Engineer: The target is a dinitrogenase iron-molybdenum cofactor biosynthesis domain-containing protein from Bacteroidota.

Target sequence: MKRKFAVPLENGVLCSHFGHCTQFAFIDTDGNTVLSETLATPPPHEPGILPLWLYGEQVTDIIAGGMGQHAQSILVQNGIKVHMGAPQKSAKALVEDCLNDILETGANQCDH

Starting nanobody, numbered sequentially along the chain: EVQLVESGGGLVQPGGSLRLSCAASGFTLSPTDFIGWVRRAPGKGEELVARILFYYGGTYYADSVKGRFTISADISKNTAYLQMNSLRVEDTAVYYCARLIPGYLPGYTFDIWGQGTLVTVSS

Modelled complex:
């Protein structure tokens, strides 16, 4: 099963807020195998743009620390799985945790 | 009047290249707009060939054209392009430009269509 994970990054680890990061990692997987990792510069922070960009990049899963409700709704409505409240680890480590069903998730860290 | 205008079609030999253009007229494409190319060939129905989130990338290509076709945008000219390389006889079709709105899985809704431009790949 092929998946494409998006992981927002700040200084090489998961960014605390989805919409304020300067970099995304895209990680392609097949089953439990990581196939590739690429880095991308996200579009400017504007309402609704980032989720559409991720949809356009054919992302299947996003791992995030916190995310605004509007962005989350757009992602879910377009069939993207949202893994919320993840710890500040590297993109590859987070994806491997997810593939092994041990990824720690929790409350949305963006309530303000 | 709001419209998308295609150009650049024609007759080309197998292995050749063409560049299609899609210019928006009567409106300005926005950061939330996807623009795509749909082709129709006799007996094959419609195929979404490629599309792009106009300002920011986020590209998709059909498996049949991946590695041979490239979609791009020139925001200042309000125009999207489809560079078609290594053309094959099976690429022969009428190519339509369209504005796309993402739908529920797996589809898109097309709300503005161009008139189409014919691409013929033949010896």
């Amino acid at each position: 099963m092929k998946r494409k994970f998006a992981v927002p990054l700040e200084n090489g680890v998961l960014c605390s807020h989805f919409g304020h990061c300067t970099q995304f990692a895209f990680i392609d997987t097949d089953g439990n195998t990581v196939l590739s990792e690429t880095l991308a510069t996200p579009p400017p922070h504007e309402p609704g743009i980032l989720p559409l960009w991720l949809y356009g990049e054919q992302v299947t899963d996003i791992i995030a620390g916190g995310m605004g409700q509007h962005a989350q709704s757009i992602l879910v409505q377009n069939g993207i799985k949202v893994h919320m409240g993840a710890p500040q680890k590297s993109a590859k480590a987070l994806v491997e945790d997810c593939l092994n069903d041990i990824l720690e998730t929790g409350a949305n860290q963006c309530d303000h | 009047e709001v419209q998308l205008v295609e150009s650049g079609g024609g007759l080309v030999q197998p292995g050749g290249s063409l560049r299609l253009s899609c210019a928006a007229s009567g409106f300005t494409l926005s950061p939330t707009d996807f623009i795509g190319w749909v082709r129709r060939a006799p007996g094959k129905g419609e195929e979404l060939v490629a599309r792009i989130l106009f300002y920011y990338g986020g590209t998709y290509y059909a498996d049949s054209v991946k590695g041979r076709f490239t979609i791009s945008a020139d925001i200042s000219k309000n125009t999207a392009y489809l560079q078609m390389n290594s053309l094959r006889v099976e690429d022969t079709a009428v190519y339509y430009c369209a504005r796309l709105i993402p739908g529920y899985l797996p589809g898109y809704t097309f709300d503005i269509w161009g008139q189409g431009t014919l691409v013929t790949v033949s010896s």

All structures and binding effects here are computed rather than measured.

How does L105G, in the binder's CDR3, rate as an edit?

Analyst: Neutral, by prediction. The starting design has no reliable placement on the target, so there are no old contacts to compare. Gly105 makes a backbone-to-backbone hydrogen bond with target Gln77, but the starting design remains the current lead.

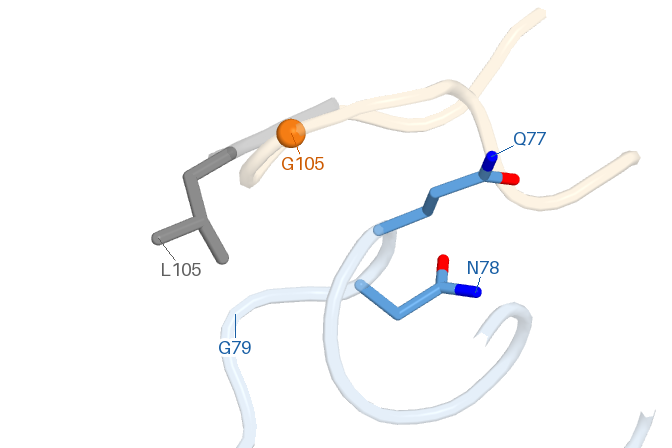
L105G near target Gln77, Asn78 and Gly79, with the old side chain in gray, the new residue in orange and the target's residues in blue. Dashes in these pictures mark polar contacts in a single prediction; the text follows the consensus of the predictions, so the two can differ.

Engineer: Would the G58S mutant, in CDR2, outcompete the current lead?

Analyst: Yes, it is predicted to. Ser58 hydrogen-bonds to the backbone of target Trp53, Gly56 and Glu57, makes another hydrogen bond to Glu57, and rests against Gly56 and Glu57. A small side chain may help seat the loop against this helix. G58S is carried forward.

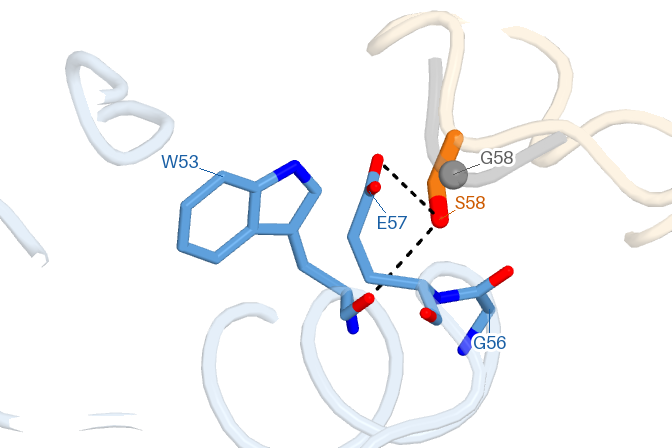
G58S beside target Trp53, Gly56 and Glu57.

Engineer: Suppose T32K goes into CDR1. Gain, loss, or no real change?

Analyst: A predicted gain. Thr32 lies against target Leu52. Lys32 keeps that contact, adds target Ile49 and hydrogen-bonds to the backbone of Pro47. Lysine probably suits the spot because its long hydrocarbon stem can cover nonpolar residues while its amine reaches a carbonyl. The current lead is now T32K/G58S.

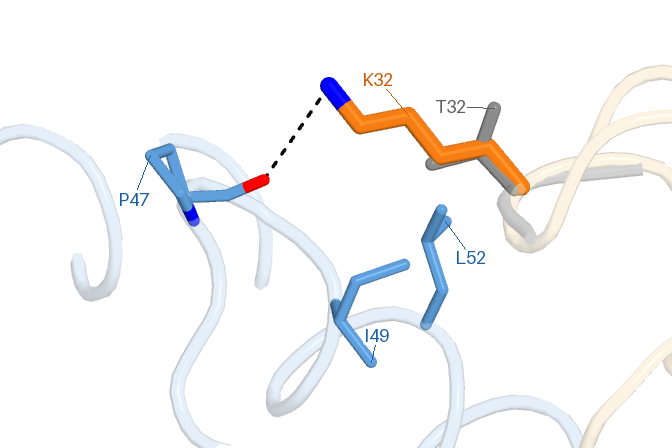
T32K with target Pro47, Ile49 and Leu52.

Engineer: What's the likely effect of P102D, in CDR3?

Analyst: A large loss in predicted binding. Pro102 sits against target Tyr55, whereas Asp102 only grazes target Leu52. Binder Leu105 also loses target Thr60, and binder Gly107 loses its backbone hydrogen bond to target Tyr55. Proline may both shape the loop and offer a nonpolar surface that aspartate lacks.

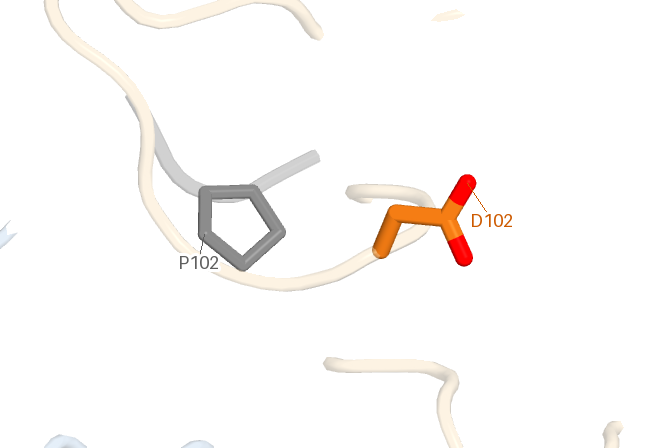
P102D, with the old binder laid onto the new pose and no target residue near enough to draw.

Engineer: What does L53F/P102L do to binding?

Analyst: Negative, as modelled. In CDR2, Phe53 keeps leucine's contact with target Trp53 and adds Leu52. Binder Leu102 keeps target Tyr55 and also adds Leu52. But the binder shifts: its Tyr60 leaves target Gln58, and both Gly103's backbone hydrogen bond and Leu105's packing with target Tyr55 disappear. The extra bulk may displace these contacts, though neither edit can be blamed alone.

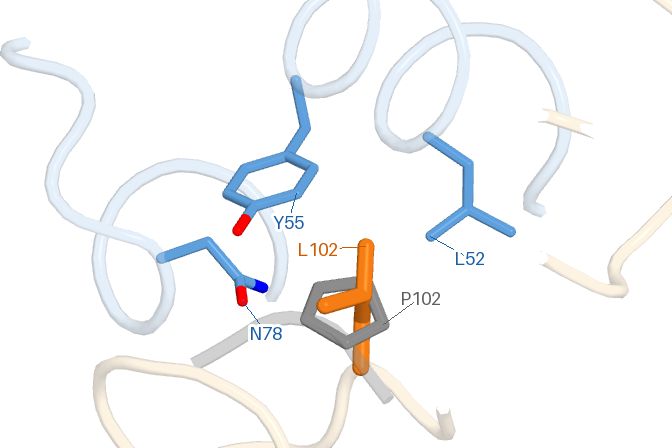
P102L among target Leu52, Tyr55 and Asn78.

Engineer: Say whether F34W, in CDR1, raises binding.

Analyst: It doesn't; predicted binding falls sharply. Phe34 nestles against target Leu52, Tyr55 and Gly56, while the tryptophan mutant has no dependable pose. The larger ring may not fit so close to the helix.

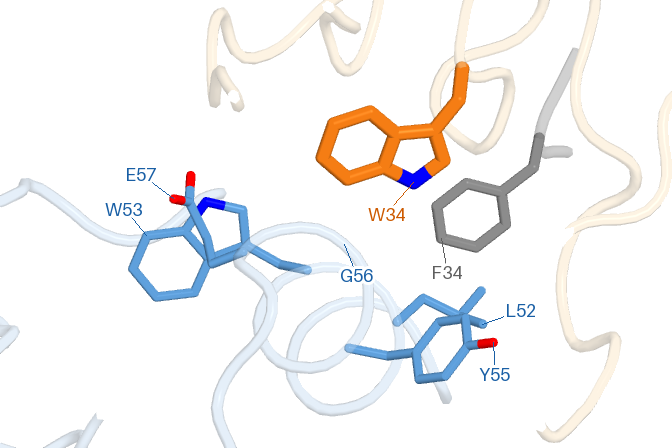
F34W with target Leu52, Trp53, Tyr55, Gly56 and Glu57.

Engineer: Rate G107L, in CDR3.

Analyst: Harmful, the prediction suggests. Gly107's backbone hydrogen-bonds to target Tyr55. Leu107 hardly reaches that residue, and binder Leu105 loses target Thr60. The loop may need glycine's small size or backbone freedom to make the bond.

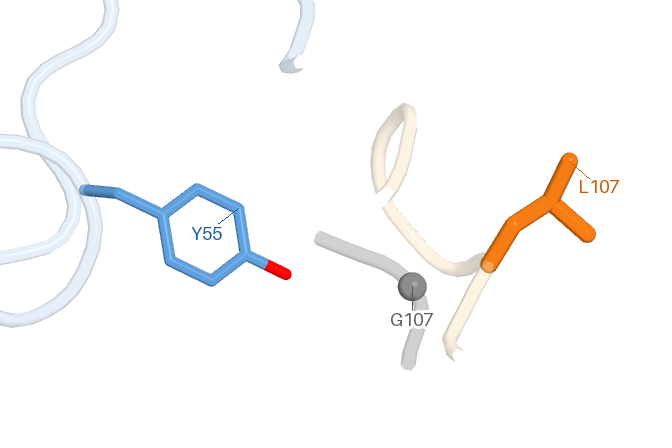
G107L next to target Tyr55.

Engineer: Would Y104D, in the same loop, outcompete the current lead?

Analyst: No, it is expected to lose. Tyr104 covers target Gly79, while Asp104 only skims target Gln77, Asn78 and Gly79. A broad ring can lie over the exposed backbone at a glycine, which a short, strongly hydrated carboxylate probably does poorly.

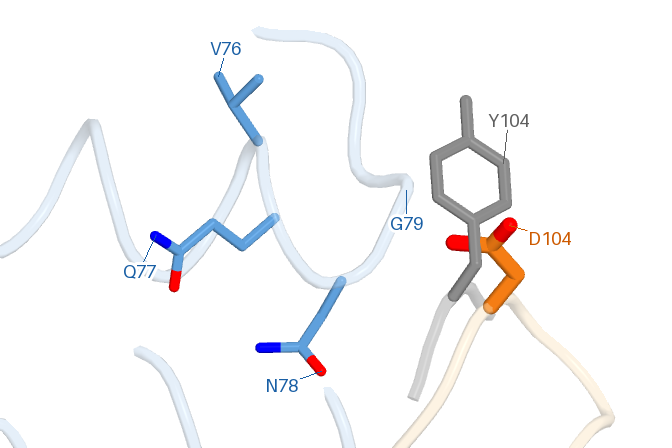
Y104D near target Val76, Gln77, Asn78 and Gly79.

Engineer: Say Y56N goes into CDR2. Gain, loss, or no real change?

Analyst: A large computed loss. Binder Tyr56 presses against target Pro43, Pro44 and Ile49, and with asparagine the binder cannot be placed reliably. Aromatic rings pair well with prolines, and asparagine is probably too small and polar for this patch.

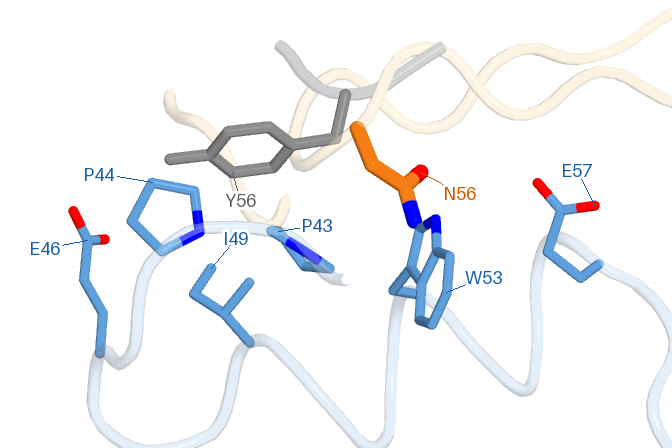
The Y56N mutant laid onto the earlier pose, with target residues including Pro43, Pro44 and Ile49.

Engineer: What's the likely effect of P102K/Y104F?

Analyst: Much weaker predicted binding. Position 104 trades target Gly79 for packing and a backbone hydrogen bond with Asn78. Lys102 gives up proline's contact with target Tyr55 and finds no stable partner. Binder Leu105 loses target Thr60, and Gly107 loses its bond to target Tyr55. Those losses echo P102D and cast suspicion on the lysine, but the two edits aren't separated.

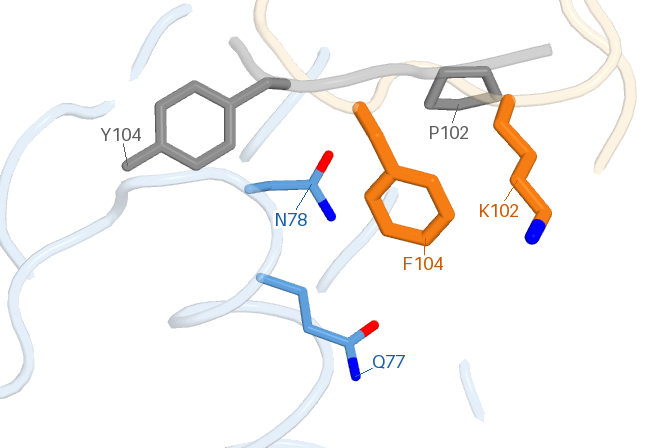
P102K/Y104F with target Gln77 and Asn78, the old binder laid onto the new pose.

Engineer: And the effect of R51N/P102Q?

Analyst: Negative, and strongly so in the prediction. Arg51, in CDR2, touches target Gly56 and hydrogen-bonds to its backbone, while Pro102 meets target Tyr55. The mutant has no trustworthy pose. Asparagine may lack arginine's reach and glutamine may loosen CDR3, but their shares of the loss are unknown.

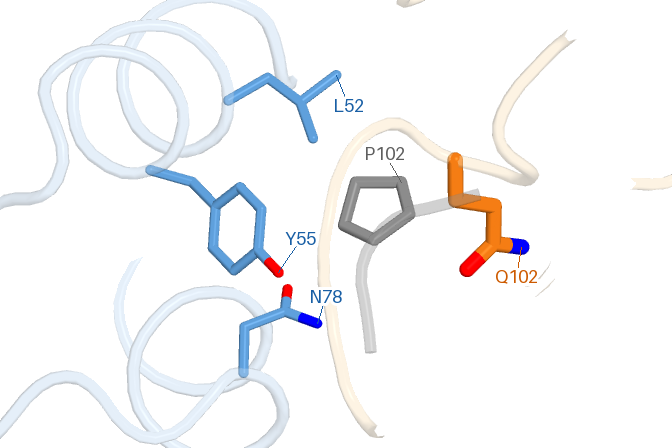
P102Q with target Leu52, Tyr55 and Asn78, the mutant laid onto the earlier pose.

Engineer: Does K32F/Y104L raise binding?

Analyst: It doesn't; modelled binding drops steeply. Phe32 still covers target Ile49 and Leu52, but its ring cannot make lysine's hydrogen bond to the backbone of target Pro47. Leu104 loses tyrosine's packing against target Gly79 and only brushes Asn78. Either change could contribute.

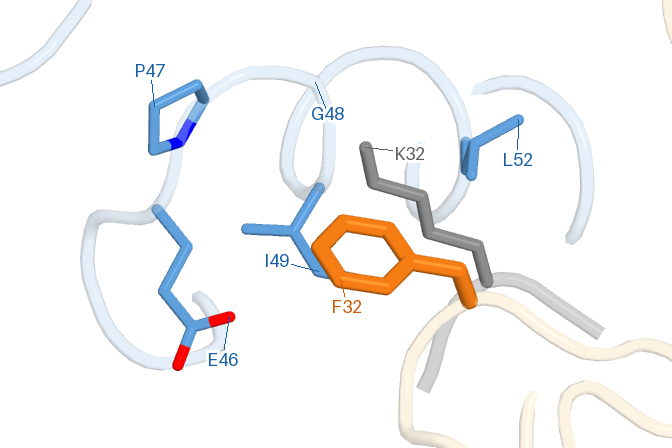
K32F with target residues including Pro47, Ile49 and Leu52.

Engineer: How does L105R rate?

Analyst: Harmful, as computed. In the current lead, Leu105 lies against target Tyr55 and Thr60 and shares a backbone-to-backbone hydrogen bond with Asn78. Arg105 holds no lasting contact. A long, charged side chain seems ill suited to this partly nonpolar surface.

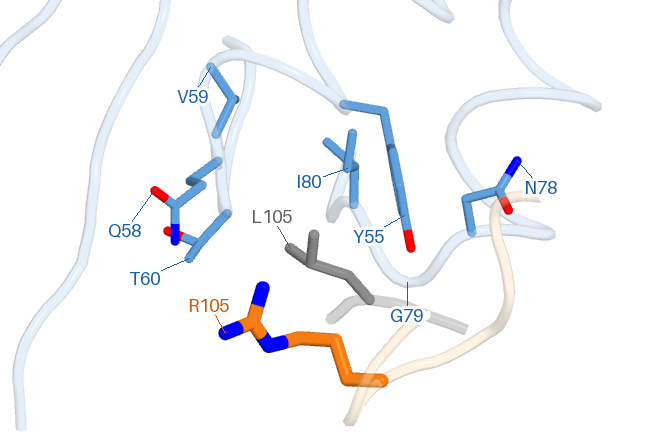
L105R with target residues including Tyr55, Thr60 and Asn78.

Engineer: Would P31K/S58K outcompete the current lead?

Analyst: No, it is predicted to lose by a wide margin. Pro31, in CDR1, only skirts target Glu46 and Ile49, while Ser58 fits against target Gly56 and Glu57, hydrogen-bonding to Glu57 and the Trp53 backbone. The mutant has no clear pose. Crowding at 58 is plausible, but removing the proline could also alter CDR1.

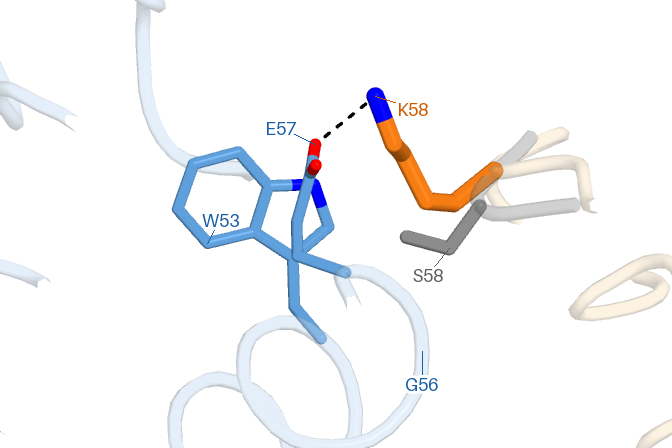
S58K beside target Trp53, Gly56 and Glu57.

Engineer: Suppose the binder carries S58A/G103I. Gain, loss, or no real change?

Analyst: A predicted gain. Ala58 gives up serine's hydrogen bonds yet stays against target Gly56 and Glu57, so small size may matter more than the hydroxyl. In CDR3, Ile103 loses glycine's backbone hydrogen bond to target Tyr55 and only grazes Tyr55, Gln77 and Asn78.

However, binder Tyr104 and Leu105 each gain a backbone hydrogen bond to target Tyr55, and Leu105 adds target Gln58, although binder Phe34 loses its contact with that tyrosine. Isoleucine may act by reshaping the loop, but neither edit can be credited alone. Both are carried forward, making the current lead T32K/G58A/G103I relative to the start.

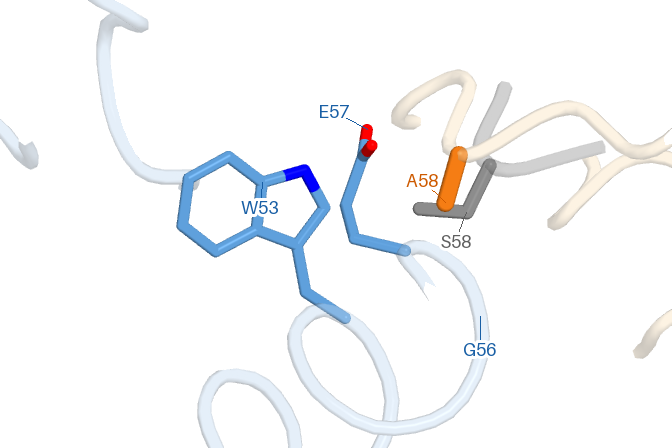
S58A beside target Trp53, Gly56 and Glu57.

Engineer: What's the likely effect of L105I?

Analyst: A loss in predicted binding. Ile105 keeps leucine's packing with target Tyr55 and Gln58 and its backbone bond with Asn78. It swaps target Thr60 for Ile80, though, and loses the backbone hydrogen bond to target Tyr55. Branching closer to the backbone may disturb that bond, suggesting that shape matters as well as hydrophobicity.

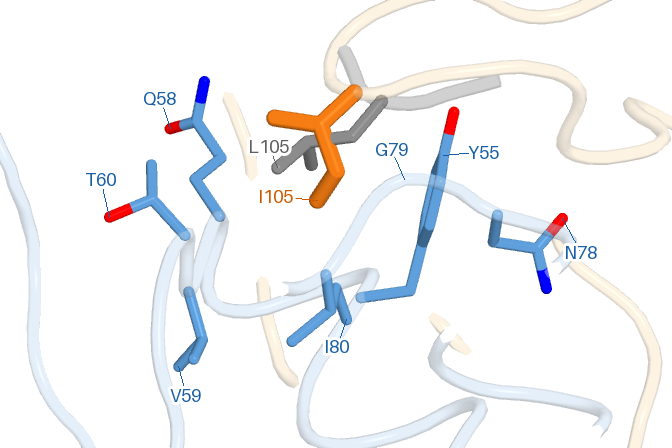
L105I with target residues including Tyr55, Gln58, Thr60 and Ile80.

Engineer: What's the effect of Y108N, in CDR3?

Analyst: Negative, by prediction. Tyr108 leans on target Tyr55, while Asn108 has no consistent contact. Binder Phe34 now touches that tyrosine, and binder Arg51 transfers its packing and hydrogen bonding there from target Gly56. Binder Tyr104 loses its backbone bond to target Tyr55. The rearrangement apparently fails to make up for the missing ring.

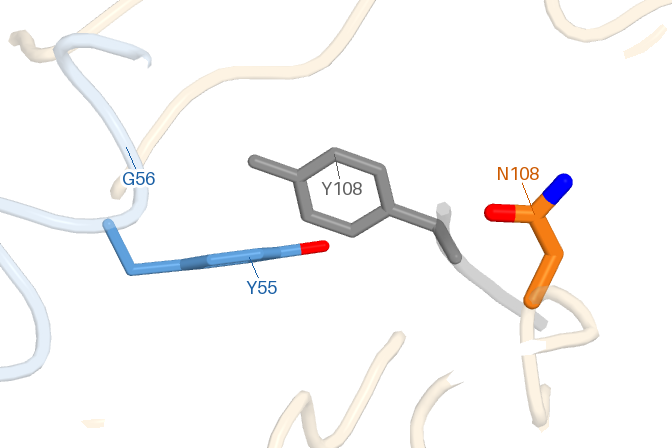
Y108N near target Tyr55 and Gly56.

Engineer: Say whether L53Y/G107D raises binding.

Analyst: It doesn't; computed binding is far lower. Tyr53 keeps target Trp53, adds Leu52 and hydrogen-bonds to the backbone of Ile49. But Asp107 scarcely meets target Tyr55, and the backbone bonds to it from binder positions 104, 105 and 107 all vanish. Leu105 also loses target Gln58. Together with G107L, this points toward losing glycine as a cause, without clearing L53Y.

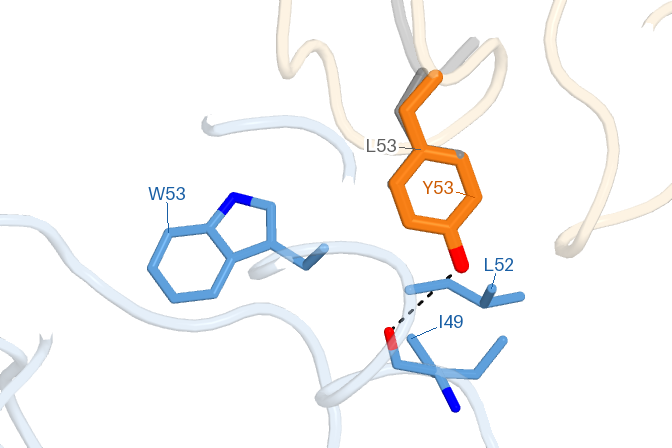
L53Y with target Ile49, Leu52 and Trp53.

Engineer: Rate L105G again, this time on the current lead.

Analyst: Very harmful, in the prediction. Leu105 packs against target Tyr55, Gln58 and Thr60, with backbone bonds to Tyr55 and Asn78. Gly105 merely brushes target Tyr55, Asn78 and Gly79, and binder Tyr104 loses its bond to target Tyr55. The same edit is neutral in the starting design, perhaps because that design has no settled interface to lose.

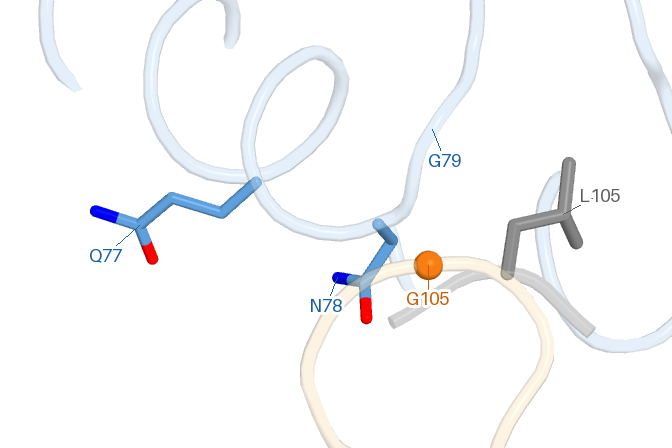
L105G with target Gln77, Asn78 and Gly79, the old binder laid onto the new pose.

Engineer: Which design is best overall?

Analyst: T32K/G58A/G103I. It is predicted to bind far better than the start, with moderate confidence in its modelled interface.

Its sequence: EVQLVESGGGLVQPGGSLRLSCAASGFTLSPKDFIGWVRRAPGKGEELVARILFYYGATYYADSVKGRFTISADISKNTAYLQMNSLRVEDTAVYYCARLIPIYLPGYTFDIWGQGTLVTVSS

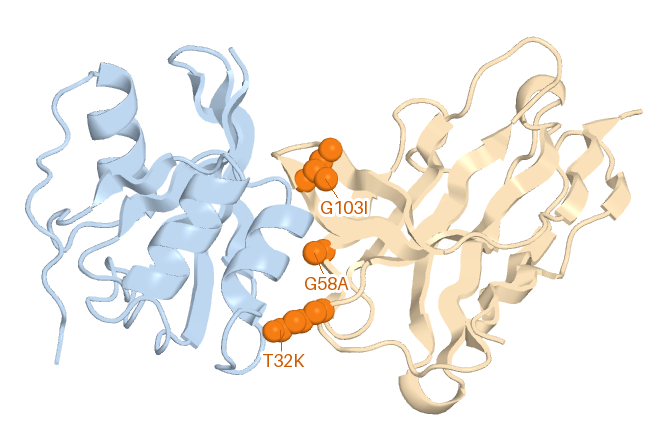
The whole final complex, with the target pale blue, the binder pale orange and the side chains that differ from the start as orange spheres.

Engineer: What does this target want from a binder?

Analyst: In CDR1, the predictions favor Lys32's long stem over target Ile49 and Leu52, and Phe34 against target Leu52 and Gly56. In CDR2, they favor aromatic Tyr56 on target Pro43, Pro44 and Ile49, and a small alanine or serine at 58. Binder Arg51, Leu53 and Tyr60 meet target Gly56, Trp53 and Gln58 respectively, though no single edit tests them.

In CDR3, they favor a loop gathered around target Tyr55. Binder Pro102, Leu105 and Tyr108 pack against it, the backbones of Tyr104, Leu105 and Gly107 hydrogen-bond to it, and Tyr104 also covers target Gln77 through Gly79.

They argue against a larger ring at binder position 34, short polar replacements for the tyrosines at 56, 104 and 108, and replacing Pro102, Leu105 or Gly107. New contacts at an edited residue don't ensure a predicted gain, so check what happens to the network around target Tyr55.